Side-chain swaps in a nanobody against a PemK/MazF family toxin

The target was a Bacillota toxin of the PemK/MazF family, from a type II toxin-antitoxin system.

Target sequence: MKYDVYGIYLINFKNNTGGELSGNHYAVVLTNIRKECKTFLVAPITSKKPGKKYRNGITINCLKYQQNPTNDKAFIMVDKIREVSKFRVYGDKQYDLDSDDIAKLKESMAKVLNLQ

Starting nanobody: EVQLVESGGGTVQPGGSLRLSCEVSGTIGEHNLFGWDRQAPGKQRELVATIFSNGGTDYADSVKGRFAISRDKDKNTVYLEMNNLKPEDTAVYYCDVDWADPNSWEPEHSWGQGTQVTVSS

The site combined target strand residues (L10, Y26, I45 to S47, Y95), helical residues (C62, Y65, F87) and loops bearing N12, K14, N24, N68, T70 and Y90. All three nanobody CDRs touched it at the start. Numbering runs sequentially along each chain, with no antibody scheme, and every swap was in the binder. All structures and verdicts on binding here were computed, not measured.

1. E106->D was expected to leave affinity about unchanged. In CDR3, E106 had hydrogen-bonded to target T46 and S47. The shorter aspartate kept those bonds and formed a salt bridge with target K49, but no longer packed against S47. These changes may have offset each other, and the starting design remained the running best.

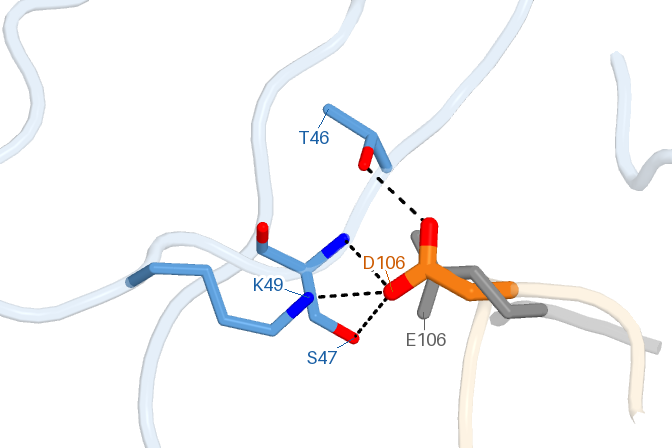
E106->D beside target T46, S47 and K49, with the old side chain gray, the new one orange and target residues blue. Dashes in these pictures mark polar contacts in a single prediction; the text follows the consensus of the predictions, so the two can differ.

2. H31->F/L33->E was expected to reduce affinity sharply. In CDR1, H31 had rested against target L10 and Y90, and L33 against target N12. The variant could not be placed reliably on the target. Burying a carboxylate in place of leucine can be costly, but neither swap could be blamed alone.

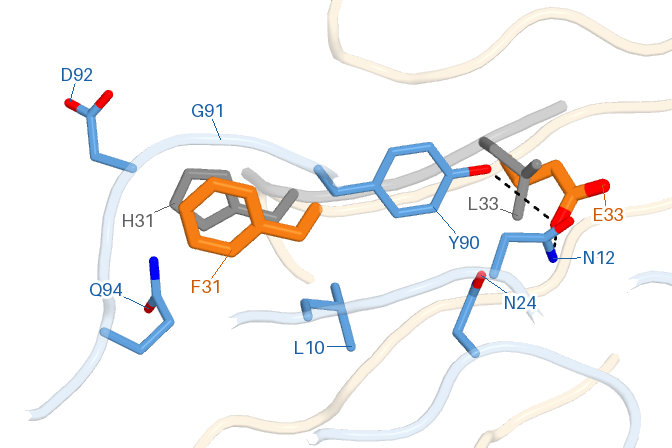
H31->F/L33->E with target L10, N12, N24, Y90, G91, D92 and Q94.

3. With S53->V, affinity was expected to fall. S53 in CDR2 had only grazed target Y90, and valine made no consistent contact. So small a loss explained little; serine may instead have supported the loop's shape.

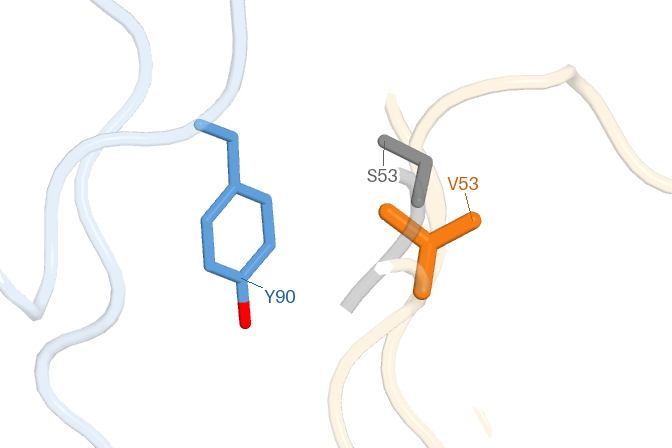
S53->V near target Y90.

4. N32->G was also expected to reduce affinity. N32 had scarcely reached target Y90, yet the glycine variant had no dependable binding pose. Glycine frees the backbone, so a loosened CDR1 was a plausible cause.

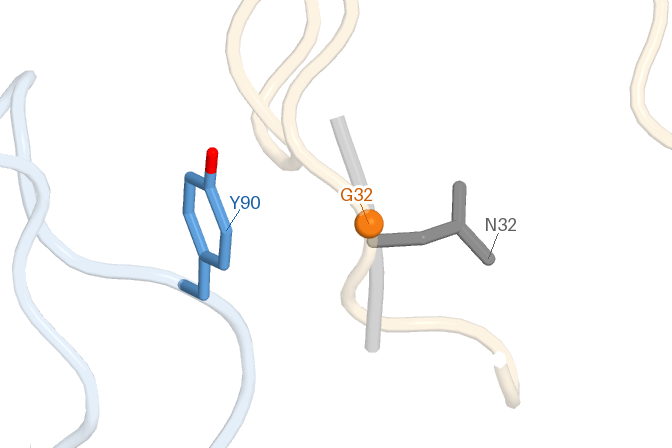
N32->G near target Y90.

5. For T57->D/S104->V, the expectation was lower affinity. T57 in CDR2 had made no lasting contact, while S104 in CDR3 had brushed target Y26, S47, Q66 and T70. The variant's placement was uncertain, and these faint contacts did not reveal whether the added charge or the branched side chain was responsible.

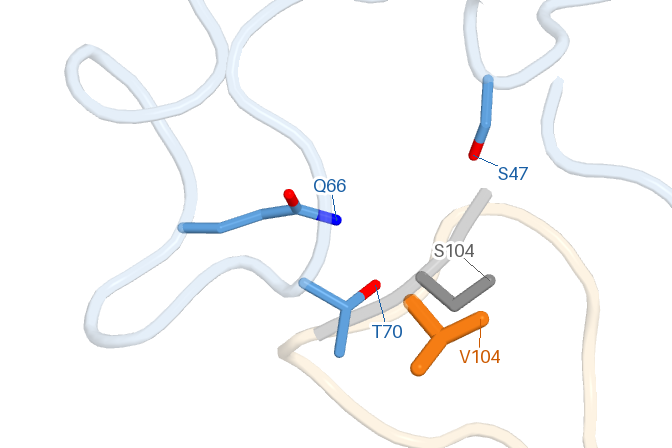
S104->V with target S47, Q66 and T70.

6. W105->E was expected to reduce affinity greatly. This CDR3 tryptophan had filled a largely hydrophobic target pocket that included I8, Y26, I45, C62, Y65, A74 and Y95, and had hydrogen-bonded to target Q66. With glutamate, no convincing complex emerged. A charged side chain probably could neither fill the pocket nor repay the cost of shedding its water.

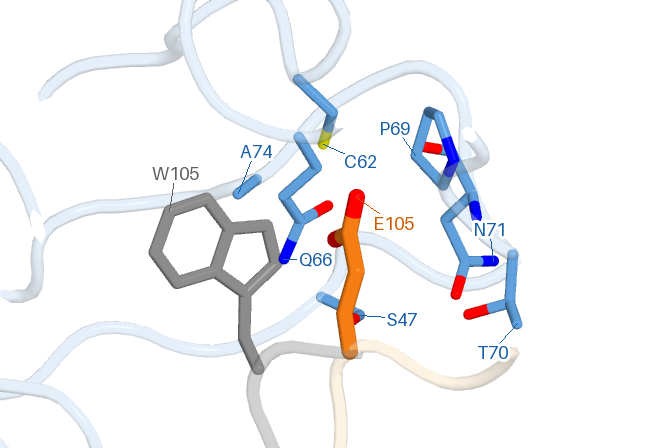
W105->E, overlaid on the earlier design's pose, with target S47, C62, Q66, P69, T70, N71 and A74.

7. F52->Y/D98->E/D101->E/P107->R brought a large expected drop in affinity. F52 in CDR2 had lain against target N12, F87 and Y90. In CDR3, D98 had paired with target K14, the D101 backbone had bonded to target Y26, and P107 had leaned on target N24 and H25. The variant lacked a trustworthy pose, leaving each swap's share unknown.

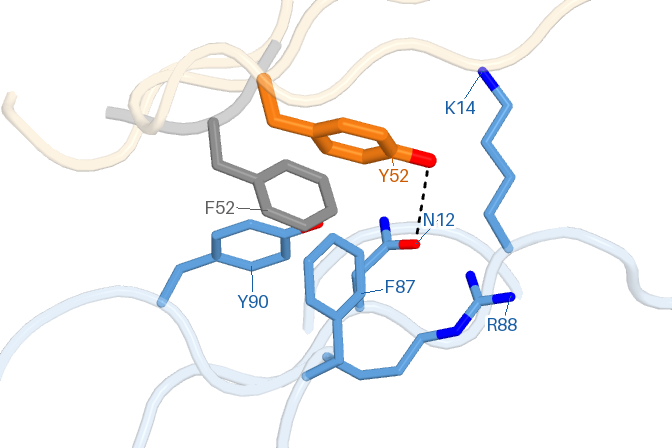
F52->Y with target N12, K14, F87, R88 and Y90.

8. F52->Y/W105->F was expected to enhance affinity, and it became the running best. Y52 still packed against target N12 and Y90 and added a hydrogen bond to N12, as its hydroxyl allows. F105 gave up the bond to target Q66 and contact with T46, S47 and Y65, but stayed in the pocket and reached target I60. The smaller ring evidently fitted, although the gain could not be divided between the swaps.

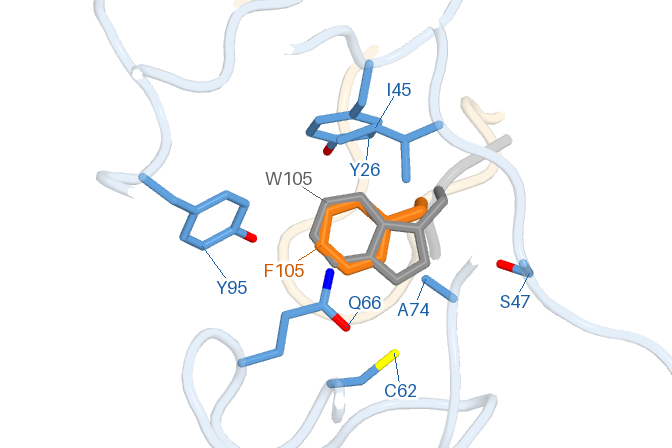
W105->F among target Y26, I45, S47, C62, Q66, A74 and Y95.

9. H31->N was expected to enhance affinity further and was carried forward. In the running best, H31 had packed against target G91 and D92. Asparagine kept the G91 contact and hydrogen-bonded to the D92 backbone, suggesting that a compact amide suited this edge of the site. The backbone of binder framework residue L47 also gained a bond to target N16.

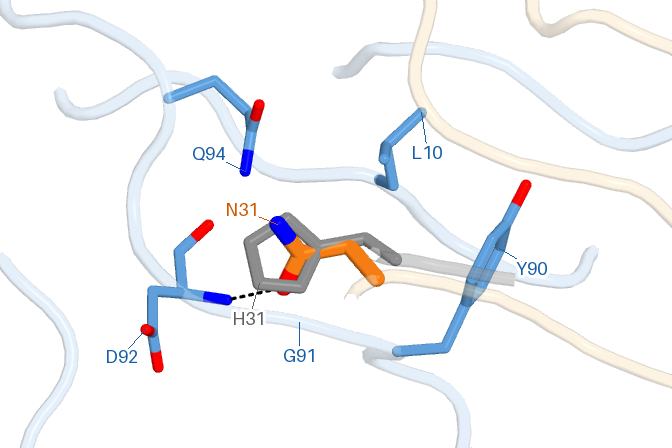
H31->N with target L10, Y90, G91, D92 and Q94.

10. N103->R made no appreciable difference to expected affinity and was not kept. N103 in CDR3 had packed against target N68 and used its backbone to hydrogen-bond with target T70. Arginine preserved these contacts and added packing on T70, to no evident benefit.

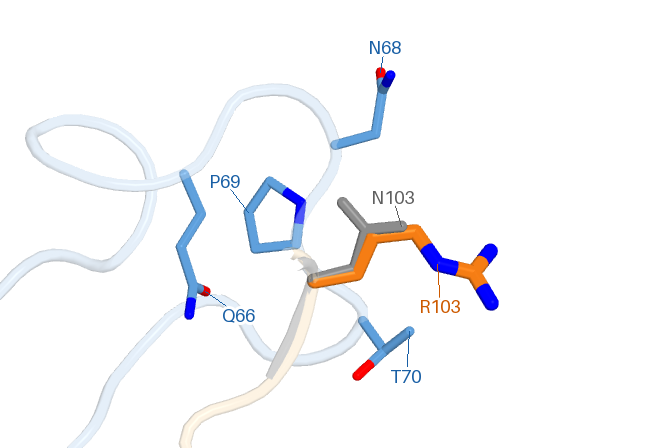
N103->R with target Q66, N68, P69 and T70.

11. N103->L was expected to reduce affinity. Leucine made the same contacts with target N68 and T70 as arginine had, and binder S104 even gained a hydrogen bond to target S47. The contacts therefore did not explain the decline. Possibly this position preferred a polar side chain, which both asparagine and arginine supplied.

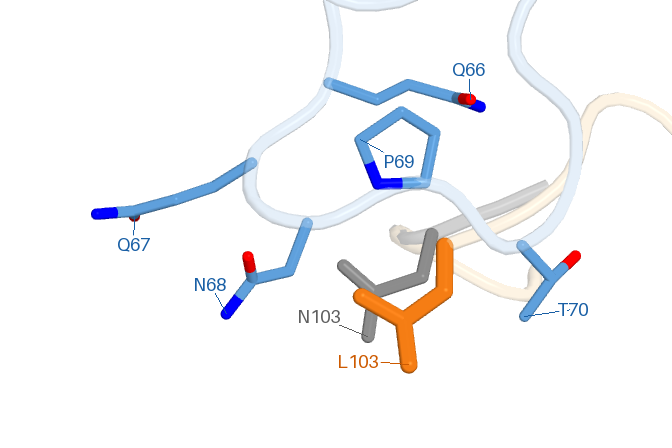
N103->L with target Q66, Q67, N68, P69 and T70.

12. Under N31->S/L33->K/D96->N/A100->M, affinity was expected to fall steeply. N31 had bonded to the target D92 backbone, L33 had packed on target N12 and Y90, D96 had formed a salt bridge with target K14, and A100 had touched target L10. No reliable pose remained. Removing an acid and adding a lysine near K14 may have been unfavorable, but no swap was isolated.

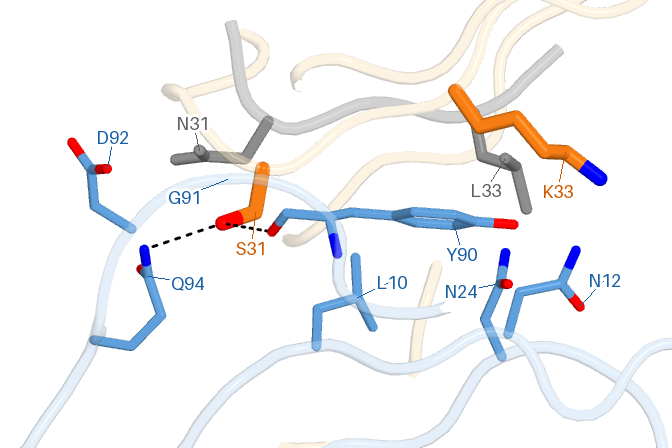
N31->S/L33->K with target L10, N12, N24, Y90, G91, D92 and Q94.

13. N31->L/Y52->S/D98->T/D101->I was expected to reduce affinity. L31 touched target L10 but lost the bond to target D92. S52 retained only target Y90 from tyrosine's broad footprint. T98 still met target N24 but lacked aspartate's hydrogen bond to it and the salt bridge with target K14, while I101 lost the backbone bond to target Y26. Together, these losses plausibly accounted for the result.

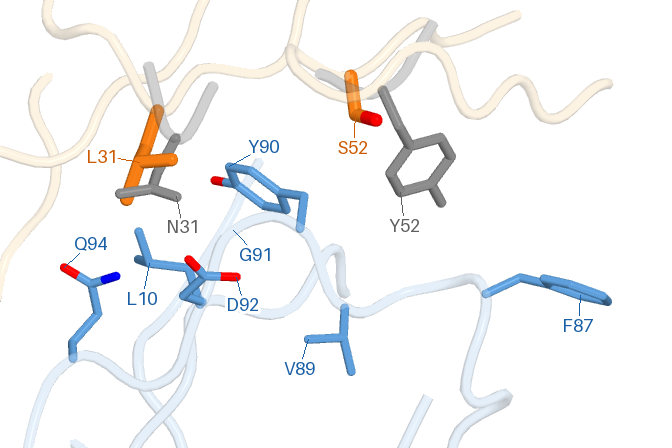
N31->L/Y52->S with target L10, F87, V89, Y90, G91, D92 and Q94.

14. S53->G was expected to reduce affinity severely. Serine had only skimmed target Y90 and G91, and glycine held no stable contact. The effects spread, however: binder N31 left target G91, binder Y52 left target R88, and binder L47 lost its bond to target N16. Since both larger valine and smaller glycine fared worse, serine probably helped position its neighbors.

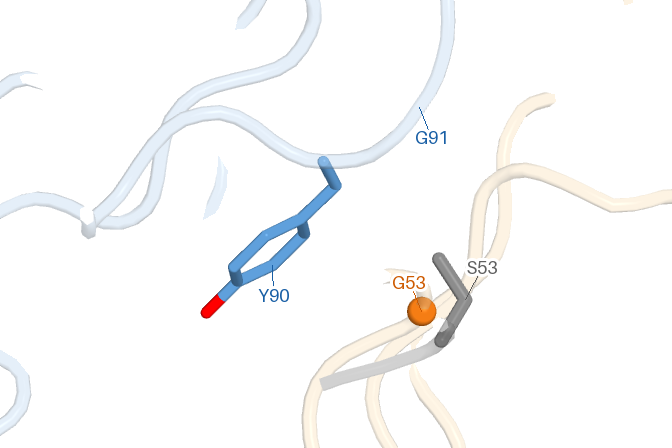
S53->G near target Y90 and G91.

15. L33->H/G56->R/D101->N/E106->D was expected to enhance affinity, making it the running best. H33 packed on target N12 and Y90, as leucine had. In CDR2, G56 had hardly reached target F87, whereas arginine lay against it and hydrogen-bonded to the target backbone at F87 and V89. N101 lost the backbone bond to target Y26, and D106 gained the salt bridge with target K49. Binder framework residue R45 also bonded to target G18. The long, hydrogen-donating R56 was an attractive explanation, particularly as E106->D alone had been neutral earlier, but it was never tested separately.

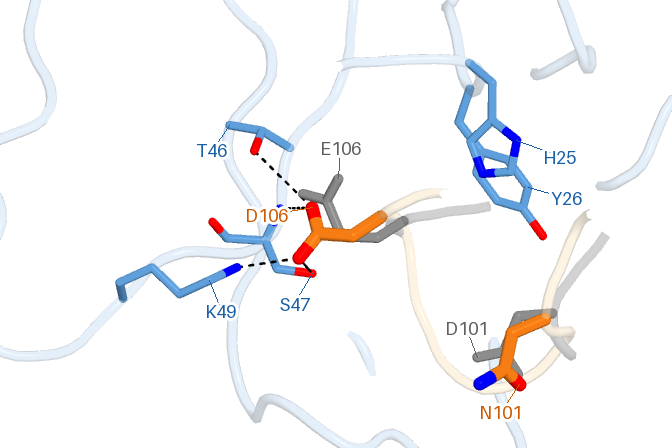
E106->D/D101->N with target H25, Y26, T46, S47 and K49.

16. D98->S/A100->G left expected affinity much the same and was not adopted. D98 no longer had a steady partner in the running best, and serine hydrogen-bonded to target N24, as binder H33 now did too. Glycine lost most of alanine's packing on target L10, and binder R45 let go of target G18 and G19. Gains and losses apparently balanced.

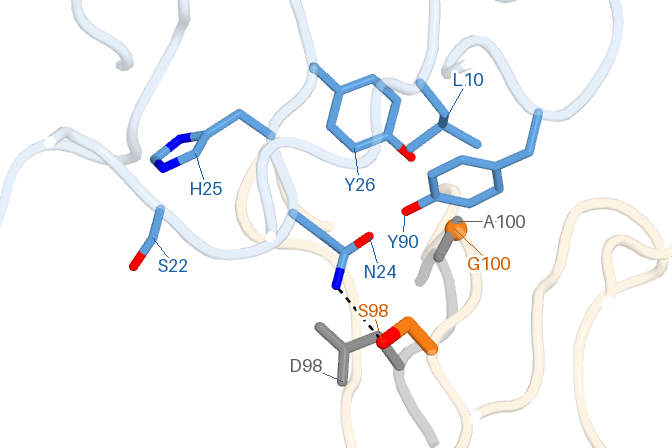
A100->G/D98->S with target L10, S22, N24, H25, Y26 and Y90.

17. With D58->E/N103->R, affinity was expected to hold level, and the running best stood. In CDR2, D58 had packed on target F87, while the longer glutamate formed a salt bridge with target R88. R103 preserved the hydrogen bonds to target N68 and T70. Elsewhere, binder N31 traded target L10 and Y90 for G91 and D92. As in variant 1, a new salt bridge came with no net gain.

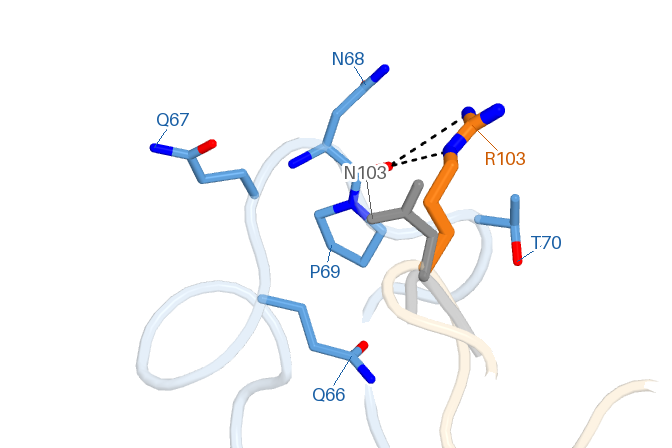
N103->R with target Q66, Q67, N68, P69 and T70.

The overall best was variant 15, carrying H31->N/L33->H/F52->Y/G56->R/D101->N/W105->F/E106->D. Its interface was modelled with confidence, and its expected affinity was far above that of the starting design.

Final nanobody: EVQLVESGGGTVQPGGSLRLSCEVSGTIGENNHFGWDRQAPGKQRELVATIYSNGRTDYADSVKGRFAISRDKDKNTVYLEMNNLKPEDTAVYYCDVDWANPNSFDPEHSWGQGTQVTVSS

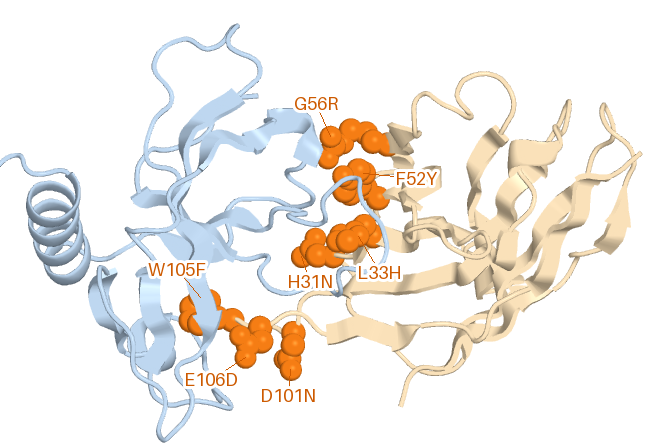
The final complex, with the target pale blue, the binder pale orange and side chains that differ from the start as orange spheres.

For this target, the predictions favored an aromatic ring at binder position 105, filling the pocket around target Y26, I45, C62 and Y95. Beside it, they favored an acid at 106 for target T46, S47 and K49, and a polar residue at 103, whose backbone bonded to target T70. The best design also kept D96 paired with target K14 and P107 against target N24 and H25. Around target L10, N12, F87 and Y90, it used a compact amide at 31, histidine at 33, tyrosine at 52 and arginine at 56, though only N31 showed its benefit in isolation.

The predictions argued against glutamate at 105, leucine at 103, glycine at 32, and valine or glycine at 53, even though N32 and S53 hardly touched the target. Charged residues at 33 were suspect, but appeared only alongside other swaps. An extra salt bridge was not, by itself, a sign of better predicted affinity.